The target is a DUF1735 domain-containing protein from Flavobacteriaceae.

Target sequence: MKRFLPFVLLLVIIQFSSCEKDDICVAGDTPVLMLGFFNYEDPDTEKSVPNLRSVETELNVVVNTVGAKTSDSLPLRIETNNSTFVLTNNYSQATDGTVSGNPDTITFNYTVQEEFLSRACGFIANYDELSYTLSNDSANWIDSVAVVETTIKRDTLIHVKIFH

Starting binder sequence: QKEIEREKSFLKKGDEMLEKVLEEAKKIAKENGLDEDEIIKLIKEDYENFRLILENPEEAKKELGLTDKEVKKGKSLFYFQIQLPLR

A model of the two together, with the target as the first chain:
């Protein structure tokens, strides 16, 4: 009985070891726009947004889990040169469906640069020439916006600072 | 041709995302006492429709009763969803 155990372990190891690199891409996710949230009155201090909800509006897709956030990761549309988001501060929804919170609408504009990573990862998008338009109303919770990295690529950088 | 290679790349990413989504859907269904098989079926059917839209938009229009505008929006939605992180 135990003398056959090495053959069973070898078969199990072969199954785990037979994972083809070409079928799995570990490096190849398209980068996201990284927002950092900071105190308007003290710009070097992070300031979380309570119950932040982020929605891409053209496709009507919720892009984050609702919660208190000092940062947010926004995927960008690759088939066009802009993406518009509603960022709702202090989002909640009552049982009757009533939505509350303070929504601000921001549009990001960019160019899309395709990059070939490898046969396994294929193409991803990088973005450049990042700019924004904040839709202005009398009740904005966002006080100001700063683009600190105009190029969005495979990195861990904050690209946009949101001051509130 | 560049469009064909790009679509193949995104379909591969979609296939990989589907596997992750199904794993998470099984967990959520089990934790909440929901019918795993029905949830998996619905997710797979939805994904098959997106896949048809990308691979054969003319067939998608016939089989799914879609307009050109709906096909374009379906492609945009697919490209966007494959970028979403799992939660």
């Amino acid at each position: 009985m135990k003398r056959f155990l090495p053959f069973v372990l070898l078969l199990v190891i072969i199954q785990f070891s037979s994972c083809e690199k070409d079928d799995i891409c570990v490096a190849g996710d398209t980068p996201v726009l990284m927002l950092g949230f900071f105190n308007y009155e003290d710009p070097d201090t992070e300031k979380s947004v309570p119950n932040l909800r982020s929605v891409e509006t053209e496709l009507n897709v919720v892009v984050n889990t609702v919660g208190a956030k000092t940062s947010d990761s926004l995927p960008l549309r690759i088939e066009t040169n802009n993406s518009t988001f509603v960022l709702t501060n202090n989002y909640s929804q009552a049982t009757d469906g009533t939505v509350s919170g303070n929504p601000d609408t921001i549009t990001f504009n960019y160019t899309v640069q395709e990059e070939f990573l490898s046969r396994a990862c294929g193409f991803i998008a990088n973005y450049d020439e990042l700019s924004y338009t904040l839709s202005n109303d009398s009740a904005n919770w966002i006080d100001s916006v700063a683009v600190v990295e105009t190029t969005i690529k495979r990195d861990t950088l904050i690209h946009v600072k949101i001051f509130h | 041709q560049k469009e064909i290679e790009r679509e193949k790349s995104f379909l591969k990413k979609g296939d990989e995302m589907l596997e992750k989504v199904l794993e998470e859907a099984k967990k959520i269904a089990k934790e909440n006492g929901l019918d795993e098989d029905e949830i998996i079926k619905l997710i797979k059917e939805d994904y098959e429709n997106f896949r048809l839209i990308l691979e054969n938009p003319e067939e998608a229009k016939k089989e799914l009763g879609l307009t050109d505008k709906e096909v374009k929006k379906g492609k945009s939605l697919f490209y966007f969803q494959i970028q979403l992180p799992l939660r």

All structures and binding effects described here are computed predictions, not laboratory measurements.

## Design 1: S9E/Q83R

In helix 1 of the binder, S9 lies against target F123 and hydrogen-bonds to its backbone. Q83, in helix 4, touches target T30 and P75 and hydrogen-bonds to Y127 and the L76 backbone. With S9E/Q83R, predicted binding is reduced, and no reliable pose emerges. These longer, charged side chains may fit their sites poorly.

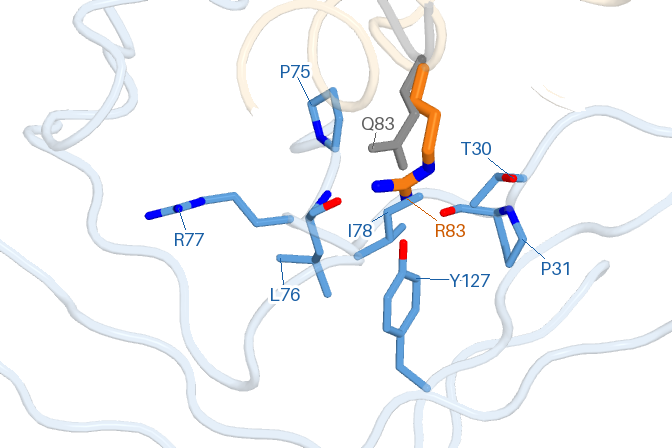
Q83R overlaid on the parent pose near target T30, P75, L76 and Y127, with the old side chain gray, the new one orange and target residues blue. Here and below, any dashes link polar atoms that lie close in one sampled model; the text goes by what most predictions agree on, which may be fewer bonds.

## Design 2: S9P/K73D

This design changes S9 again, along with helix 4's K73, which grazes target E58 and L59. It ranks far worse and cannot be placed with confidence. Proline lacks serine's hydroxyl and may distort the helix, while aspartate could repel target E58.

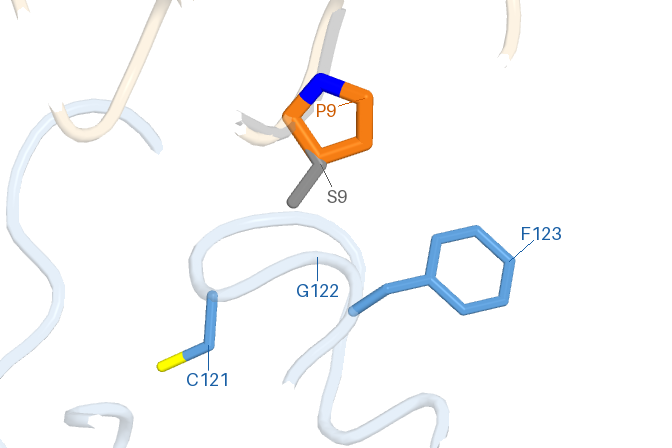
S9P overlaid on the parent pose beside target C121, G122 and F123.

## Design 3: L42Q/Q83N

L42, in binder helix 2, has no lasting target contact, while Q83 hydrogen-bonds to target L76 and Y127. Predicted binding is improved, and L42Q/Q83N enters the parent sequence. Q42 stays off the interface, N83 keeps only the contact with target T30, and binder F10 gains target F123. The shorter amide may let the helices settle differently, although neither mutation is tested alone.

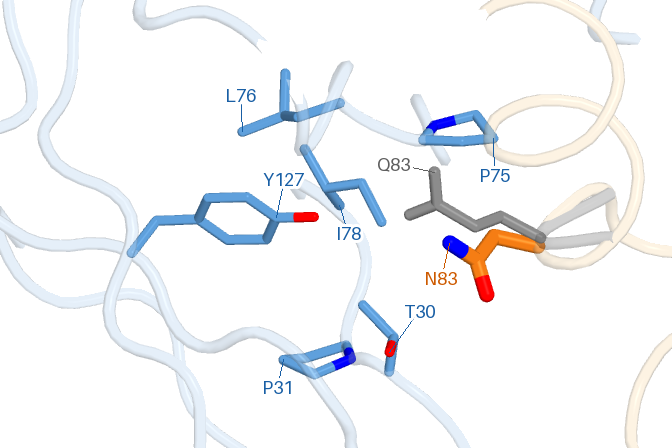
Q83N with target T30, P75, L76 and Y127.

## Design 4: S76N/F80N

In binder helix 4, S76 hydrogen-bonds to target E79, and F80 nestles among target E56, L59, V61, V63, P75, L76 and R77. The pair is predicted to weaken binding sharply, leaving the pose uncertain. A small polar asparagine probably cannot replace a ring in this largely hydrophobic pocket, and S76N may add to the loss.

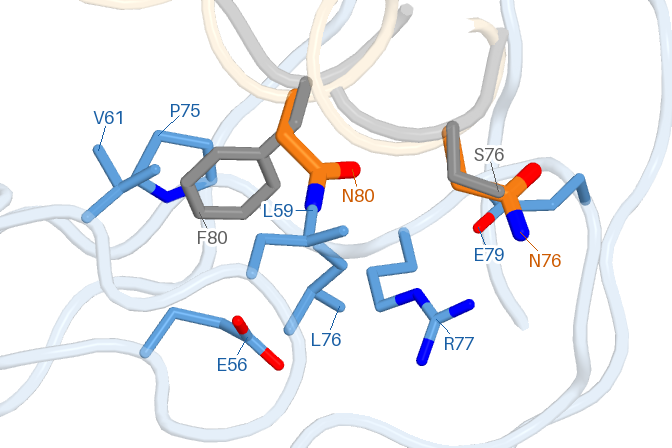
F80N and S76N overlaid on the parent pose near target L59, V61, P75 and E79.

## Design 5: S9M/K73E

Binder S9 still bonds to the target F123 backbone, and K73 now rests on target L59. This design is predicted to bind much worse, with no dependable pose. All three S9 replacements fare poorly, suggesting a need for a small hydroxyl, but each has a companion mutation. Here, as in design 2, that companion puts an acid near target E58.

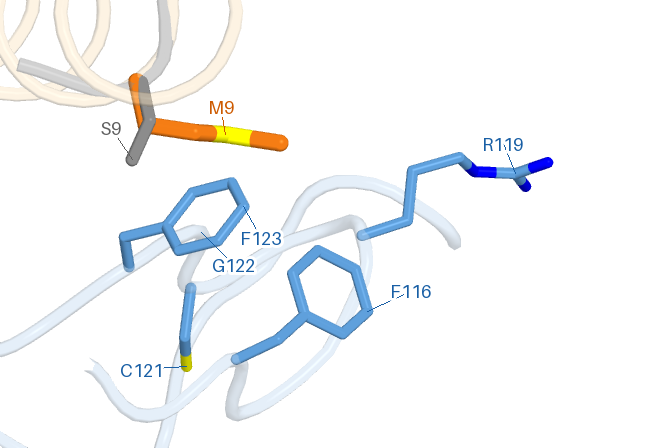
S9M overlaid on the parent pose near target C121, G122 and F123.

## Design 6: E5N/R6Q

In binder helix 1, E5 brushes target F123 and R6 forms a salt bridge with target E114. Predicted binding is greatly reduced, and the pose is unresolved. Neutral glutamine cannot keep the charge pair, which is a plausible cause.

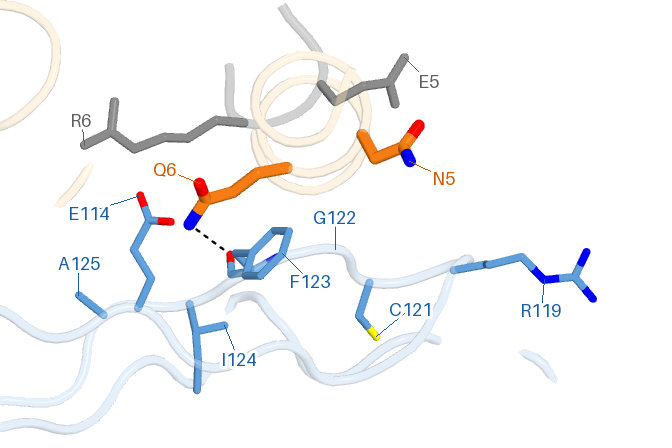
R6Q and E5N near target E114 and F123.

## Design 7: K12E/Y79I

Binder K12, in helix 1, hydrogen-bonds to the target A120 backbone, and Y79, in helix 4, leans on target I78. The design ranks far worse. E12 makes no stable contact, while I79 reaches target T30, I78 and F123 in a shifted pose. Binder F10 loses target I78 and binder S76 loses its packing on target E79, so the new contacts may come at their neighbors' expense.

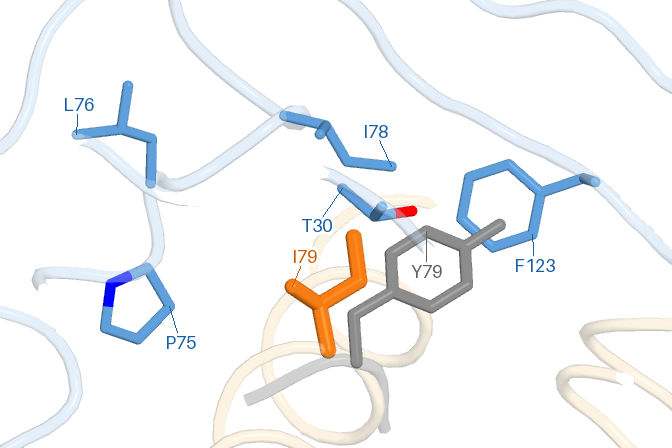
Y79I near target T30, I78 and F123, with the parent overlaid on the new pose.

## Design 8: K2Q/Y79K

K2, at the start of binder helix 1, has no persistent contact, whereas Y79 covers target I78. The mutations are predicted to weaken binding. Neither new residue engages the target, binder F10 loses target F123, and binder R87 approaches the similarly charged target K69. Together with design 7, this suggests that an aromatic ring suits position 79.

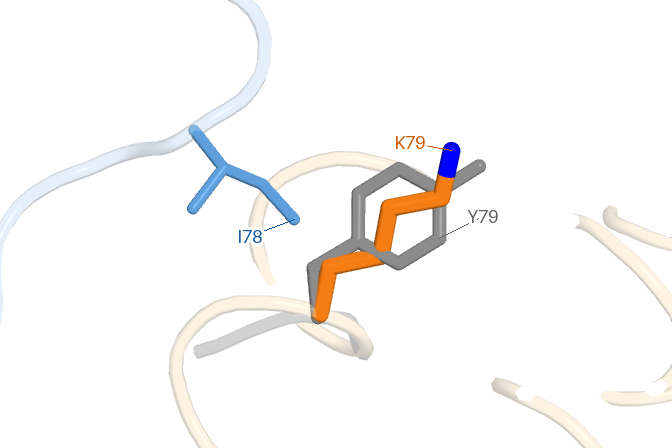
Y79K beside target I78, with the parent overlaid on the new pose.

## Design 9: I28V/P85I

Binder I28, in helix 1, makes no regular target contact, and P85, in helix 4, touches target P75. Predicted binding is greatly improved, and both mutations join the parent sequence.

The pose shifts, with I85 meeting target I13 and V28 grazing target Q15. Binder R6, Q81 and R87 gain target I78, L10 and V32, respectively, while K12's hydrogen bond proves dispensable. Replacing proline may regularize helix 4 and offer a nonpolar surface to the target's hydrophobic N-terminal helix, though V28 could also contribute.

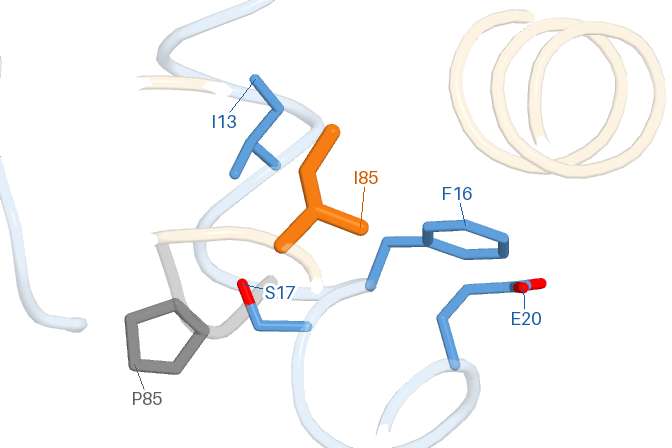
P85I near target I13, F16 and S17, with the parent overlaid on the new pose.

## Design 10: V21F/I39T

Binder V21, in helix 1, contacts target F16, and I39, in helix 2, contacts target V8. Predicted binding is essentially unchanged, so the parent is kept. F21 meets target L11 instead and T39 loses contact, while binder I53 and E70 pick up target F4 and M1. These exchanges may roughly cancel.

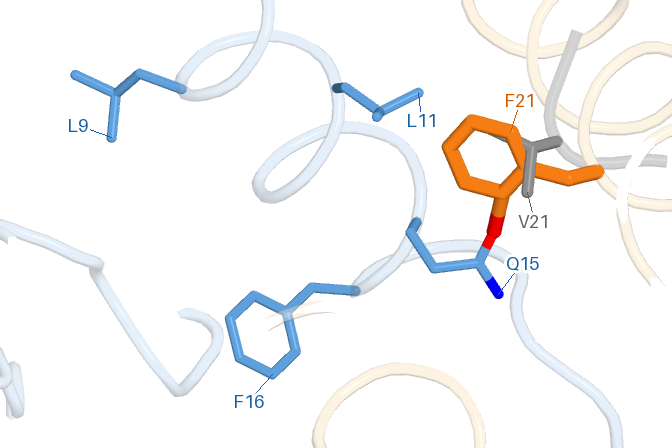
V21F near target L11, Q15 and F16.

## Design 11: D46E/F80Y

D46, in binder helix 2, skims target P6 and F7, while F80 fills the pocket around target L59, V61 and P75. The design ranks about the same and is not carried forward. Y80 keeps most pocket contacts, losing target V63 but hydrogen-bonding to the P75 backbone, and E46 remains peripheral. Preserving the ring and the acid probably explains the tolerance.

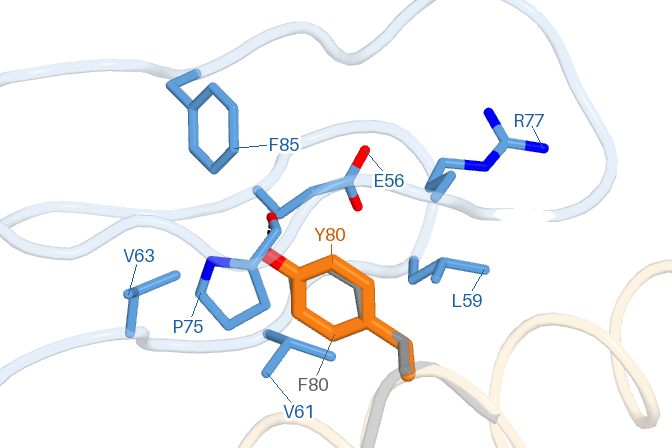
F80Y among target L59, V61, V63, P75 and R77.

## Design 12: E24N/I39V

Binder E24, in helix 1, lies on target F16, and I39 on target V8. Predicted binding is about level with the parent, which stays. N24 retains the F16 contact, while V39 loses V8. As in design 10, binder I53 gains target F4, and the V8 contact appears expendable.

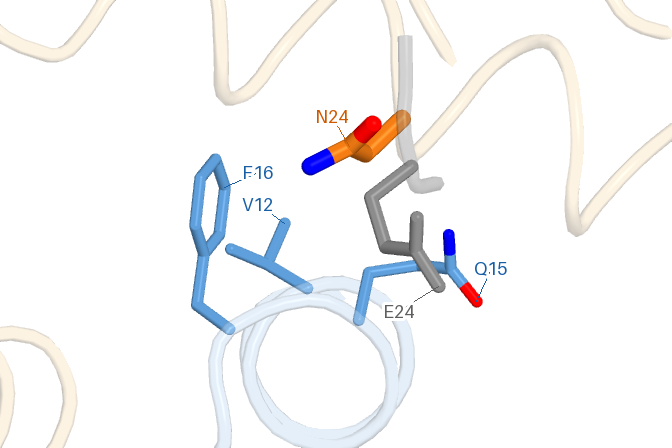
E24N near target V12, Q15 and F16.

## Design 13: A25M/D46A

A25, in binder helix 1, sits against target V12, and D46 lightly touches target P6 and F7. This design is predicted to bind far worse. The pose moves, neither new residue holds a contact, and binder R6 and Q81 lose target I78 and L10. Methionine may be too large for alanine's place, or the missing acid may matter.

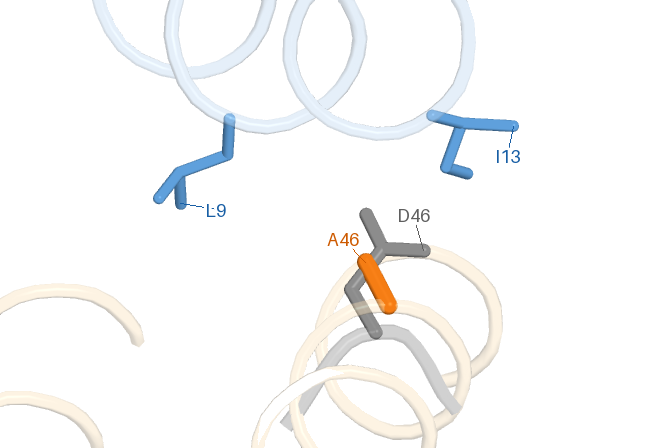
D46A near target L9 and I13, with the parent overlaid on the new pose.

## Design 14: L86M/R87F

Binder L86, ending helix 4, contacts target I24. The terminal R87 lies on target V32 and hydrogen-bonds to S73 and the V63 and S73 backbones. Predicted binding is strongly reduced. M86 only grazes target D29, and F87 touches V32 and S73 but cannot make arginine's side-chain hydrogen bonds. Both losses may count.

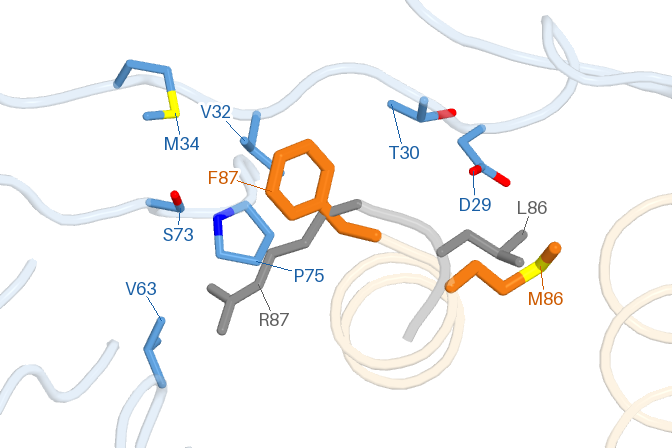
R87F and L86M near target D29, V32, V63 and S73.

## Design 15: R6L/D46W

Binder R6 touches target I78 and pairs with E114, while D46 sits at the edge of target P6 and F7. The design ranks worse. L6 contacts target I78, E114, F123 and I124 without a salt bridge, W46 finds no partner, and binder F80 and R87 lose target R77 and V32. Extra nonpolar packing seems not to replace the charge pair, although losing the acid at 46 may also matter.

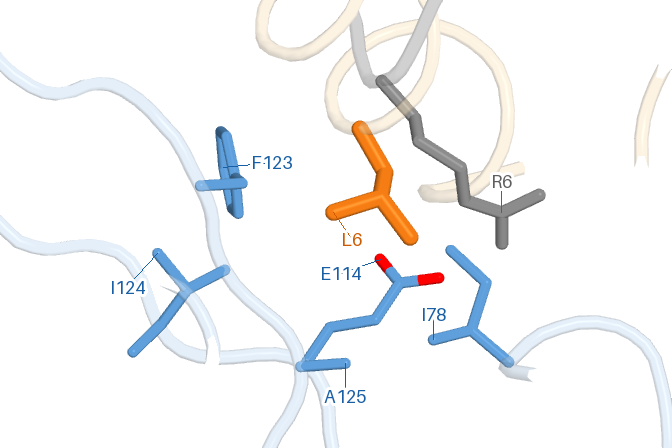
R6L among target I78, E114, F123 and I124.

## Design 16: V28K/L84F

Binder V28 brushes target Q15, and L84, in helix 4, fits among target I13, V63 and P75. The pair is predicted to weaken binding greatly. K28 reaches target F16 and F84 adds target L10, but binder R87 loses its hydrogen bonds to target V63 and S73. The larger ring may displace the binder's tail, echoing the loss of those bonds in design 14.

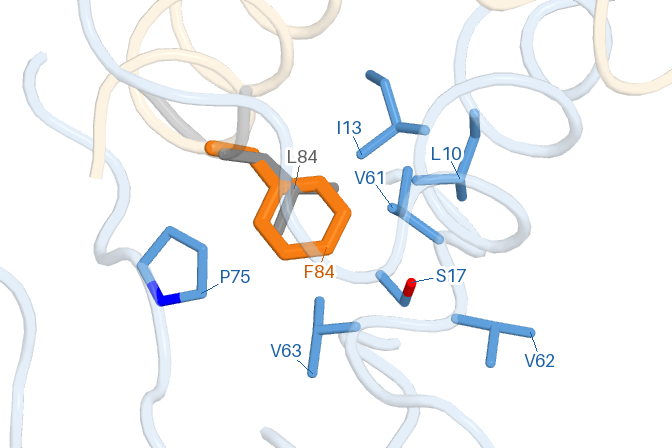
L84F among target L10, I13, V63 and P75.

## What the predictions favor

Design 9 is the best overall. It carries I28V/L42Q/Q83N/P85I, has a confidently modelled interface and is predicted to bind far better than the start.

Final binder sequence: QKEIEREKSFLKKGDEMLEKVLEEAKKVAKENGLDEDEIIKQIKEDYENFRLILENPEEAKKELGLTDKEVKKGKSLFYFQINLILR

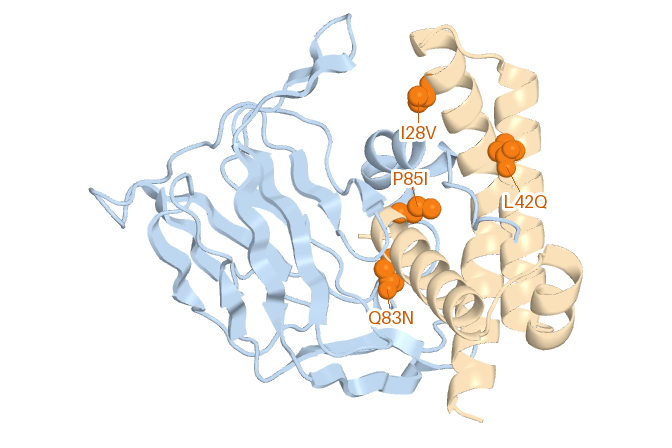
The final complex, with the target pale blue, the binder pale orange and the mutated side chains as orange spheres.

Because every design pairs two mutations, individual preferences are inferences. In binder helix 4, the predictions favor phenylalanine or tyrosine at 80 for the pocket around target L59, V61 and P75, and tyrosine at 79 against target I78. Aliphatic residues at 84 and 85 suit target I13, and a short amide at 83 suits target T30. Polar contacts flank this core: binder R6 with target E114, S9 with the F123 backbone, S76 with E79, and R87 with V63 and S73.

Binder positions 21, 24 and 39 tolerate the changes tried. The predictions argue against acids at 73, proline at 85, extra bulk at 25 or 84, and removing the acid at 46. Above all, they disfavor giving up the rings at 79 and 80 or trading a salt bridge or R87's hydrogen bonds for nonpolar contacts.